# Mutations at the interface of a nanobody and a PepSY domain

A glutamate, the first of three clustered on one strand, marks the site studied here on a PepSY domain-containing protein from Terriglobia. Beside this acidic strand lies a helix bearing two lysines. The binder is a 117-residue nanobody (VHH). All structures are models, so every effect on binding should be read as a prediction rather than a measurement.

Target sequence: MIDVKQAVQIAKAKAIEILEKNSSTLEEIEREMYKGRDVWFITLSVPRDVEELPVMARLSADPLQYKRFLIDAETGELAAIQLRETASR

Starting nanobody: DVQLVESGGGVVQPGGSLRLSCVASGYTFGNNAAGWYRQAPGKEREKVAHISSRGFTEYADSAKGRFTISRDESKNTVYLQMNSLRPEDTAAYYCRAFDDSKHELYWGQGTLVTVSS

Predicted starting complex, target first:
């Protein structure tokens, strides 16, 4: 069993390890059943790589991307990383 | 000894407005993300509004266009302005805060909103 603090720590470590993002900010925490597993949904914001955008789009781009880390609440295993797209405004 | 205290709930007629406040003690919202959630009797909790660490807002479809989340750092307070209230908005409303530095979730006791004639 892992608690919320452990789940956030795992998610931030996975952001570094898998996404190569050394800077991340906690945005949202939920705990839900996912495919029969009790799962922590940890949403982190990470810096967007604006070099991948057209020059004009860079001026209006949200500087952050939002990633949801699905952490098994019993084992601490990372089950998935999801892109969380927010509705504009 | 972190506390989030919601206030501003009450009984209001359909079409009315309420502003909920969430004041933190032992914790500073700062630029941490926060949200408003509600739970009606016999129903599951649902997210109503969220404000991100950078101030971007997101709303449930049921609240979009009627509710506005905001924060005032100088008062260490997060607000939910609720307009055009409907009977289905009747619920206990909860503020939640997501502490990035301590990796913690905080939530309060809730404030009851009742929309009826």
């Amino acid at each position: 069993m892992i608690d919320v603090k452990q789940a956030v720590q795992i998610a931030k470590a996975k952001a570094i390890e898998i996404l190569e993002k050394n800077s991340s900010t906690l945005e949202e925490i939920e705990r839900e059943m996912y495919k029969g597993r009790d799962v922590w949904f940890i949403t982190l914001s990470v810096p967007r790589d604006v070099e991948e955008l057209p020059v004009m789009a860079r001026l209006s781009a949200d500087p952050l991307q939002y990633k949801r880390f699905l952490i098994d609440a019993e084992t601490g295993e990372l089950a998935a990383i999801q892109l969380r797209e927010t509705a504009s405004r | 000894d972190v506390q989030l205290v919601e206030s501003g709930g009450g009984v209001v007629q359909p079409g009315g407005s309420l502003r909920l406040s969430c004041v933190a003690s032992g914790y500073t919202f700062g630029n941490n993300a926060a949200g408003w959630y509600r739970q009606a009797p016999g129903k599951e909790r649902e997210k109503v509004a969220h404000i991100s660490s950078r101030g971007f807002t997101e709303y449930a479809d049921s609240a979009k266009g009627r509710f506005t989340i905001s924060r005032d750092e100088s008062k260490n307070t997060v607000y939910l302005q609720m307009n055009s209230l409907r009977p289905e908005d009747t619920a206990a409303y909860y503020c939640r805060a997501f502490d990035d530095s301590k990796h913690e979730l905080y939530w309060g006791q809730g404030t009851l909103v009742t929309v009826s004639s």

Numbering runs sequentially along each chain and follows no antibody scheme. The target's glutamates are E27, E28 and E30, and its helix lysines are K5 and K12. Mutations are always in the binder, and each design is built on and compared with the current lead, initially the starting nanobody.

Design 1. S53R, R54V and D100L together are strongly disfavored by the calculation, and no reliable complex emerges. In the lead, S53 of CDR2 hydrogen-bonds to target E27, and R54 rests on target L64. D100 of CDR3 forms a salt bridge with target K12 and a hydrogen bond to the backbone of target L26. Leucine can make neither bond, but the loss cannot be assigned to one mutation.

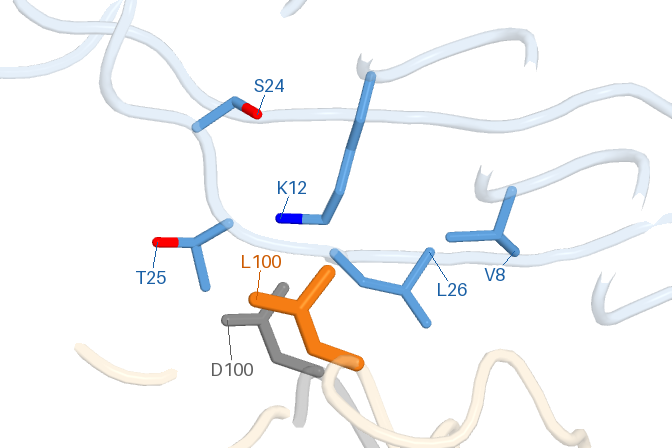
D100L, overlaid on the earlier pose, near target K12, T25 and L26, with the old side chain gray, the new one orange and target residues blue. Dashes in these pictures mark polar contacts in a single prediction; only those that persist from model to model count as bonds in the text.

Design 2. The calculation strongly disfavors S52P with F56N and H103L. The original residues touch target Y66, D62 and the helix (K5, V8, K12), respectively. Proline may constrain CDR2, and leucine removes a polar ring from between two lysines, but without a dependable pose neither explanation can be checked.

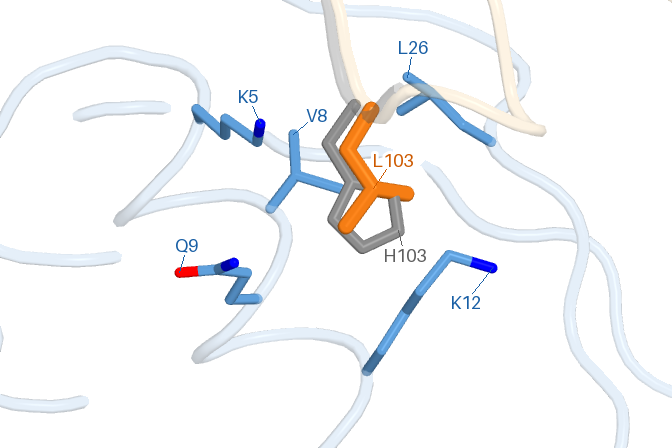
H103L beside target K5, V8, Q9 and K12.

Design 3. H103W alone is disfavored. Histidine at this CDR3 position lies against target K5, V8 and K12, whereas the tryptophan variant cannot be placed with confidence. The larger ring may not fit against the helix.

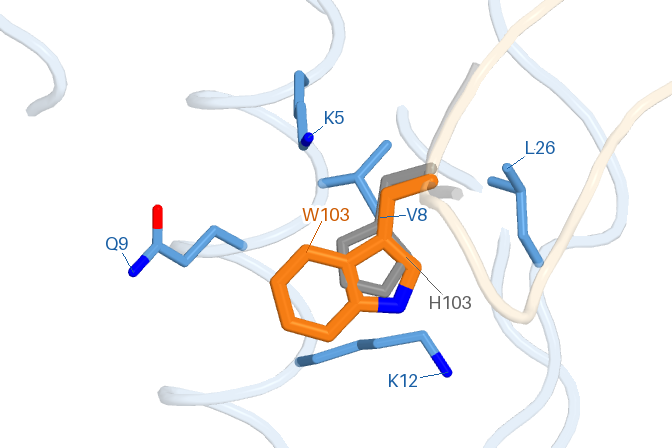
H103W beside target K5, V8, Q9 and K12.

Design 4. R96F is strongly disfavored by the calculation. The CDR3 arginine forms a salt bridge with target E30, and no trustworthy pose remains with phenylalanine. An uncharged aromatic ring is probably a poor partner for this acidic stretch.

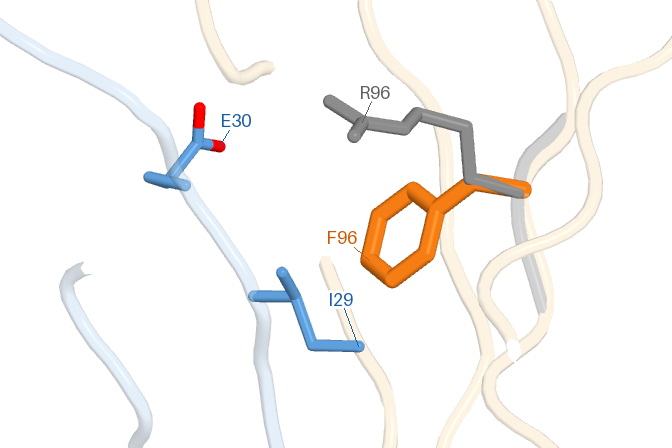
R96F, overlaid on the earlier pose, near target I29 and E30.

Design 5. F98L is favored and becomes the current lead. Leucine in CDR3 covers the same target residues as phenylalanine, L26 through I29, so the smaller, flexible side chain may simply sit better on the strand. The surrounding contacts also shift. Framework K47 gains a salt bridge to target E30 as R96 loses its own, and binder Y37 loses a hydrogen bond to target E28. Binder E58 now touches target A87 but approaches the like-charged E28.

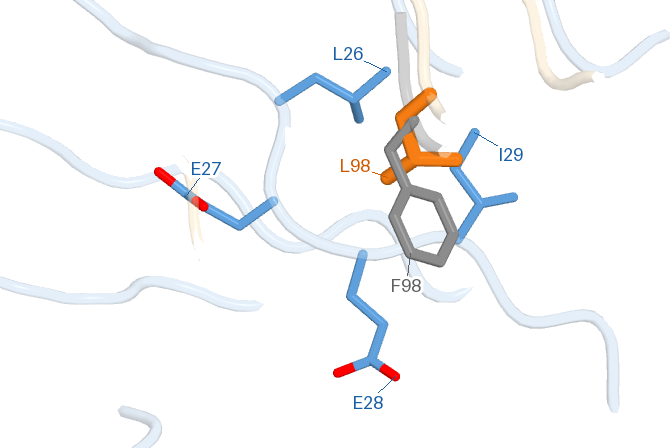
F98L against target L26, E27, E28 and I29.

Design 6. Combining A33Y, F56R and L105Y is strongly disfavored, leaving no credible pose. In the lead, A33 of CDR1 sits against target E27 and L105 of CDR3 against target I29, while F56 is the CDR2 residue near target D62. Two new tyrosines could crowd the strand, although their effects are not separated from that of the arginine.

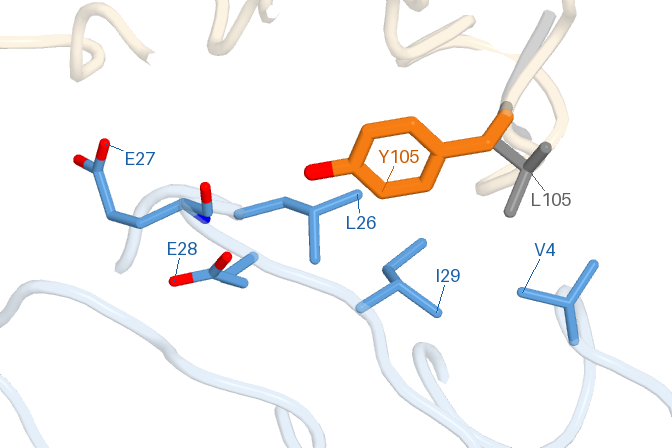
L105Y, overlaid on the earlier pose, near target V4 and L26 through I29.

Design 7. R54Y, D99F and D100Y are strongly disfavored as a set. Binder R54 contacts target L64, D99 only grazes target L26, and D100 bonds to both K12 and L26. The variant has no reliable pose. Losing the D100 bonds is one plausible cause, and the bulk of three aromatic rings is another.

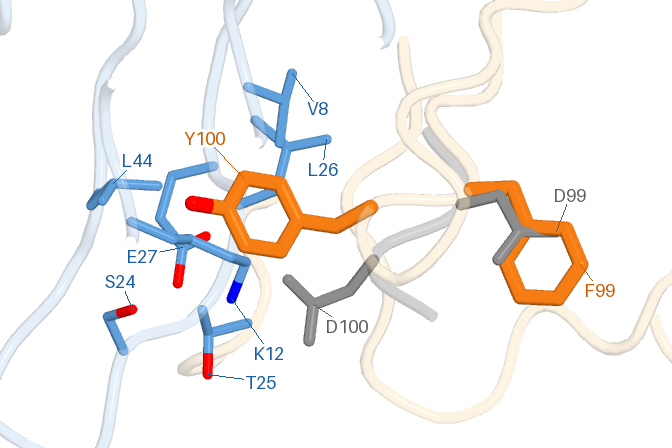
D100Y and D99F, overlaid on the earlier pose, near target K12 and S24 through E27.

Design 8. The calculation strongly disfavors D100E, which also yields no dependable complex. Glutamate keeps the charge and adds just one methylene group. This suggests that the short reach of aspartate is what lets it pair with target K12 and bond to the L26 backbone while lying against T25.

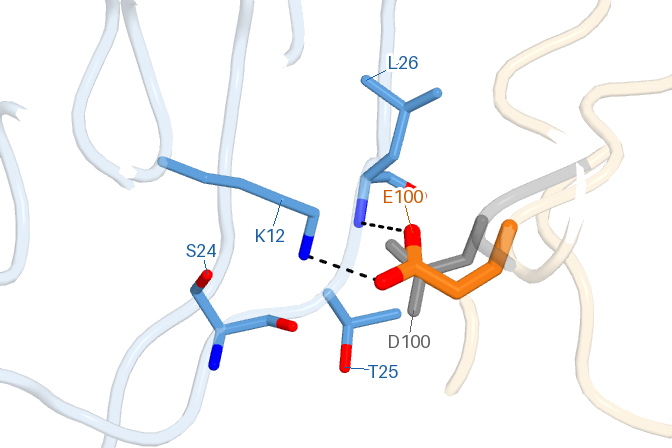
D100E beside target K12, S24, T25 and L26.

Design 9. R54K is neutral, and the lead is unchanged. Lysine rests on target L64 as arginine does, presumably through its hydrocarbon stem. Elsewhere, binder R96 gains a salt bridge to target E28 and binder E58 is no longer close to that glutamate, with no net predicted benefit.

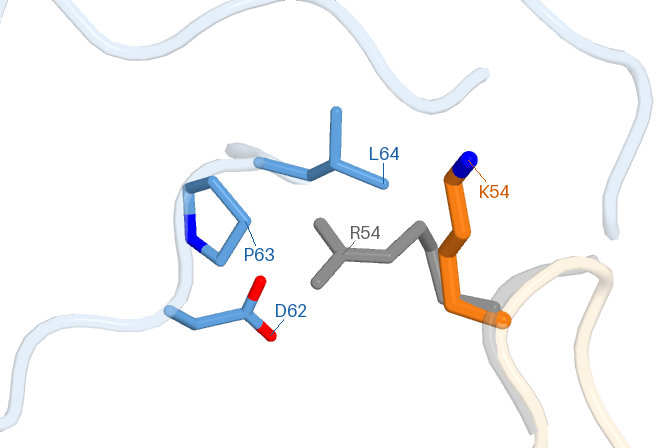
R54K beside target D62, P63 and L64.

Design 10. F56V is neither favored nor disfavored, and is not kept. The ring's contact with target D62 gives way to a glancing one with T86, while binder H50 and R96 gain bonds to target E28. The aromatic ring appears dispensable.

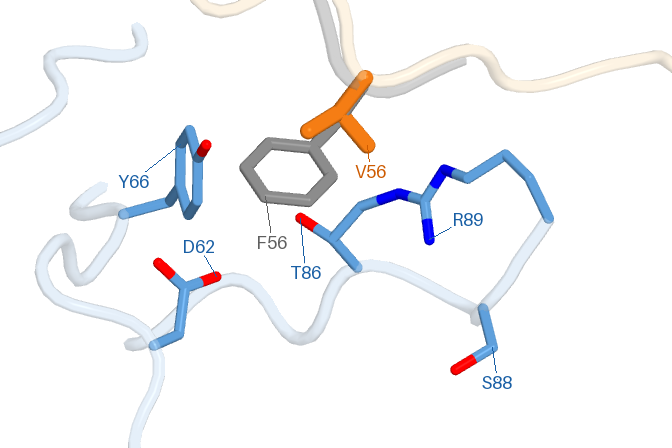
F56V near target D62, Y66 and T86.

Design 11. The calculation favors R96K, which joins F98L in the current lead. Arginine at this stage only hydrogen-bonds to the backbone of target I29. Lysine keeps that bond and adds salt bridges to target E28 and E30, perhaps because its compact charged tip fits between them. Binder E58 also loses its proximity to target E28 and its contact with A87.

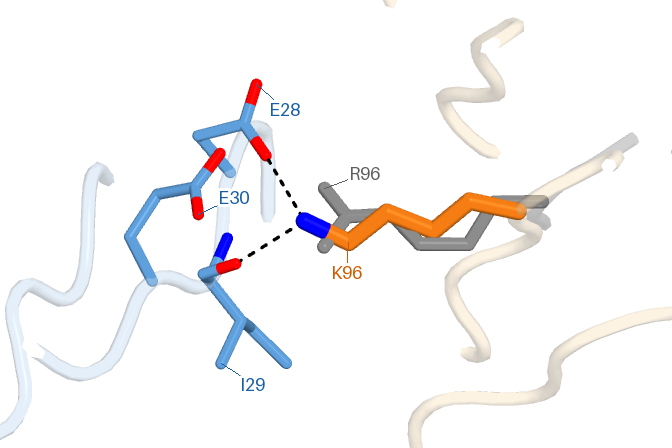
R96K beside target E28, I29 and E30.

Design 12. R54V makes no appreciable difference and is not adopted here. In the current lead, the arginine forms a salt bridge with target D62 and touches P63 and L64. Valine retains only the L64 contact, implying that the salt bridge adds little to predicted binding.

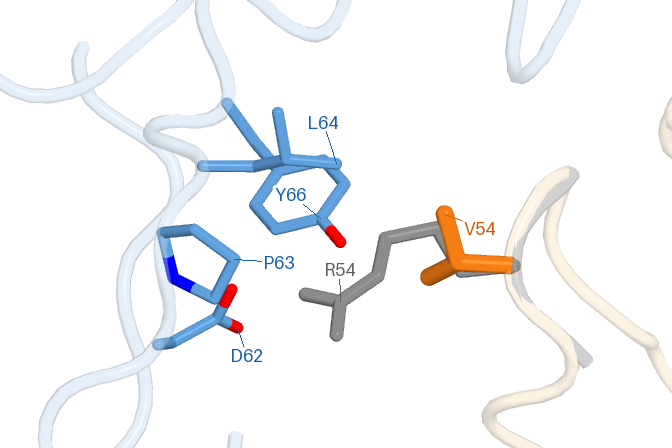
R54V near target D62, P63, L64 and Y66.

Design 13. F56Q is also neutral, so the lead stands. Phenylalanine now only brushes target D62 and Y66, whereas glutamine hydrogen-bonds to Y66. That bond may be worth little, or may be offset as binder E58 again nears target E28.

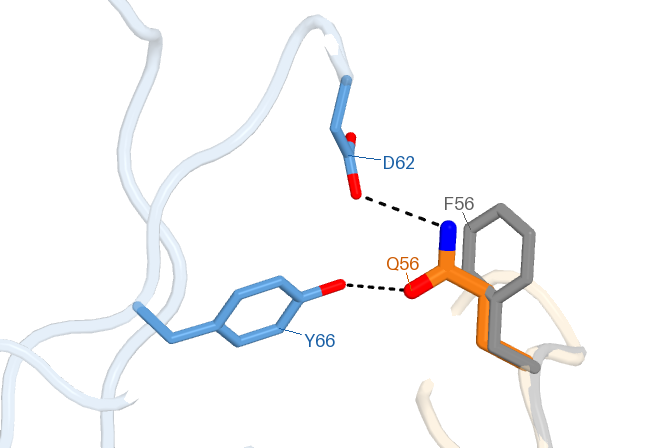
F56Q beside target D62 and Y66.

Design 14. S52G, K96V and D99K together are strongly disfavored, with no convincing pose. Binder S52 and D99 make only marginal contacts in the lead, while K96 bonds to target E28, I29 and E30. Removing this lysine is the likeliest cause, though the design does not isolate it.

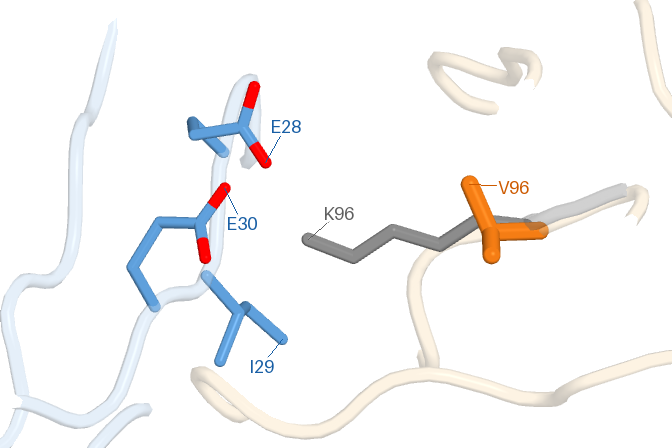
K96V, overlaid on the earlier pose, near target E28, I29 and E30.

Design 15. K96H is disfavored by the calculation. Both salt bridges and the bond to the target I29 backbone disappear, and histidine finds no stable contact in their place. Binder E58 also approaches target E28. Shorter than lysine and mostly uncharged, histidine probably cannot engage the glutamates.

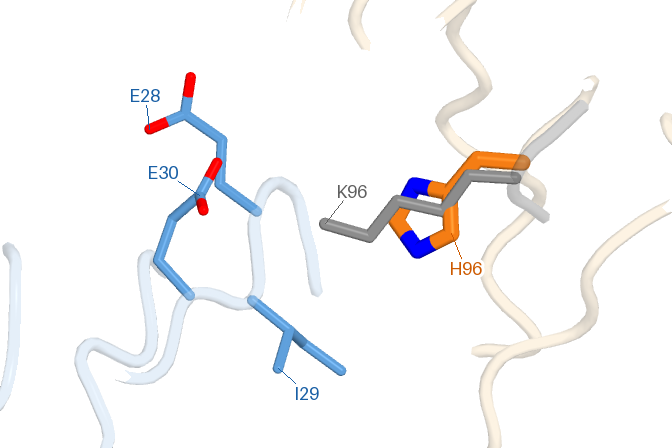
K96H near target E28, I29 and E30.

Design 16. The calculation strongly disfavors A33M with S52K and H103W, and gives no reliable placement. All three add bulk: A33 lies on target E27, S52 skims E27 and Y66, and H103 covers K5, V8, Q9 and K12. H103W is already disfavored alone in design 3, so the effects of the other two remain unknown.

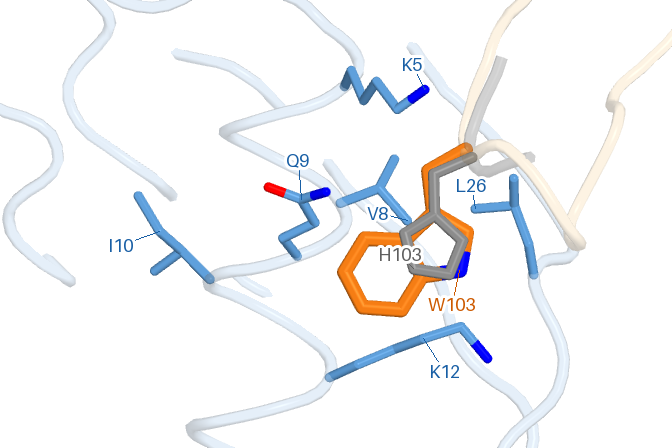
H103W, overlaid on the earlier pose, near target K5, V8, Q9 and K12.

Design 17. R54V, F56G and E104A are favored together, and all three enter the current lead. Valine keeps the contact with target L64 but gives up D62 and P63, and glycine makes no persistent contact. Alanine in CDR3 trades a salt bridge with target K5 for slight contact with L26 and I29. Elsewhere, binder Y37 settles against target E30 and binder E58 nears target E28. These mostly reduced contacts do not explain the gain. R54V alone is neutral, and the other two are not tested singly.

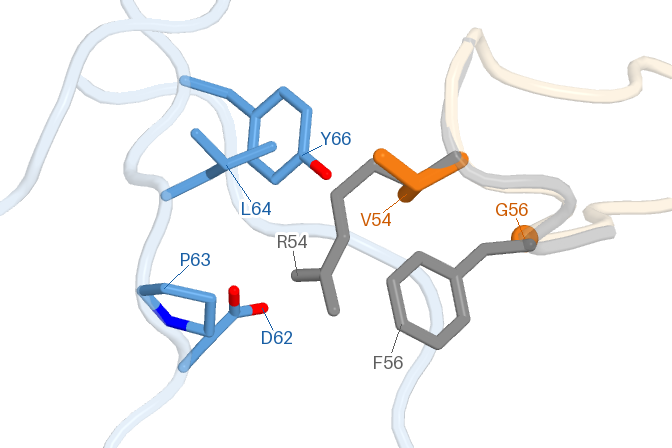
R54V and F56G near target D62, P63, L64 and Y66.

Design 18. L98K is strongly disfavored. Leucine lies across target L26 through I29, and the lysine variant has no dependable pose. Despite the nearby glutamates, this position seems to need nonpolar packing, and a charge may be costly to bury there.

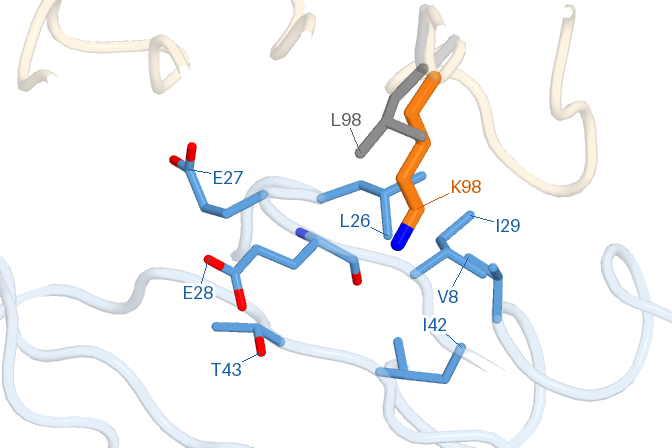
L98K, overlaid on the earlier pose, near target L26, E27, E28 and I29.

Design 19. H103E is disfavored by the calculation. Glutamate still touches target K5, V8 and Q9 and adds a hydrogen bond to Q9, but it loses K12 and forms no salt bridge with either lysine. The histidine ring probably matches the helix surface better.

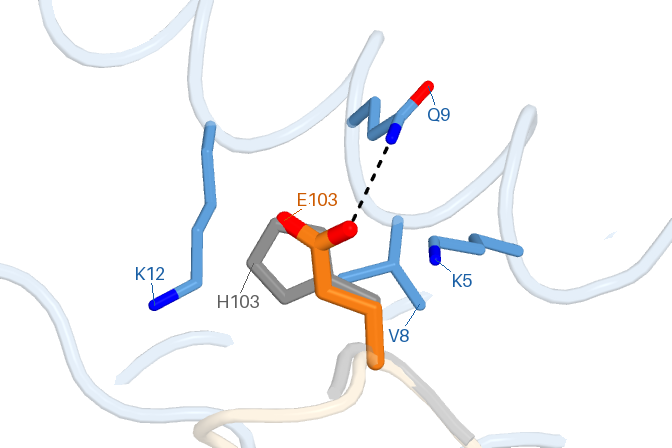
H103E beside target K5, V8, Q9 and K12.

The best design overall is design 17, which carries R54V, F56G, R96K, F98L and E104A. The calculation strongly favors it over the starting nanobody, and its modeled interface is moderately confident.

Final nanobody: DVQLVESGGGVVQPGGSLRLSCVASGYTFGNNAAGWYRQAPGKEREKVAHISSVGGTEYADSAKGRFTISRDESKNTVYLQMNSLRPEDTAAYYCKALDDSKHALYWGQGTLVTVSS

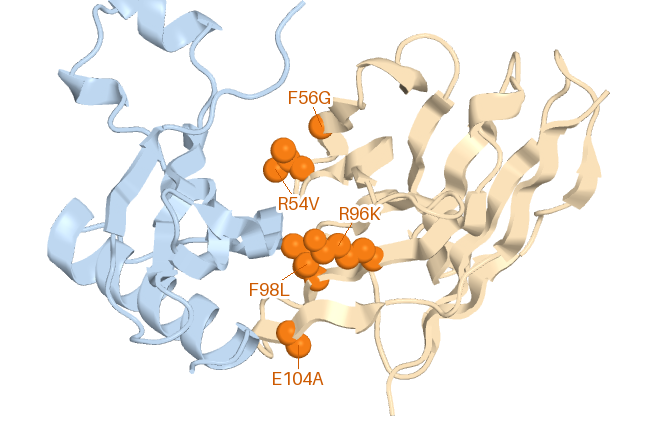
The final complex, with the target pale blue, the binder pale orange and side chains that differ from the start shown as orange spheres.

The predictions favor a binder whose CDR3 closely fits the target's T25–E30 strand and adjacent helix. Position 96 calls for a positive side chain, preferably lysine, which in the final model bonds to target E30 and the I29 backbone. Position 98 needs a nonpolar residue, with leucine ahead of phenylalanine. Aspartate at 100 links target K12 to the L26 backbone, and histidine at 103 suits the helix better than tryptophan or glutamate.

Around this core, binder A33, H50 and S53 meet target E27, Y37 and K47 engage the other glutamates, E58 pairs with target R84, and L105 covers target I29. None of these is varied alone, so their individual importance is uncertain. Positions 54 and 56 tolerate varied side chains, and the salt bridges to target D62 and K5 appear dispensable. The predictions argue against removing the charge at 96, introducing one at 98, lengthening the acid at 100, or adding several bulky residues at once.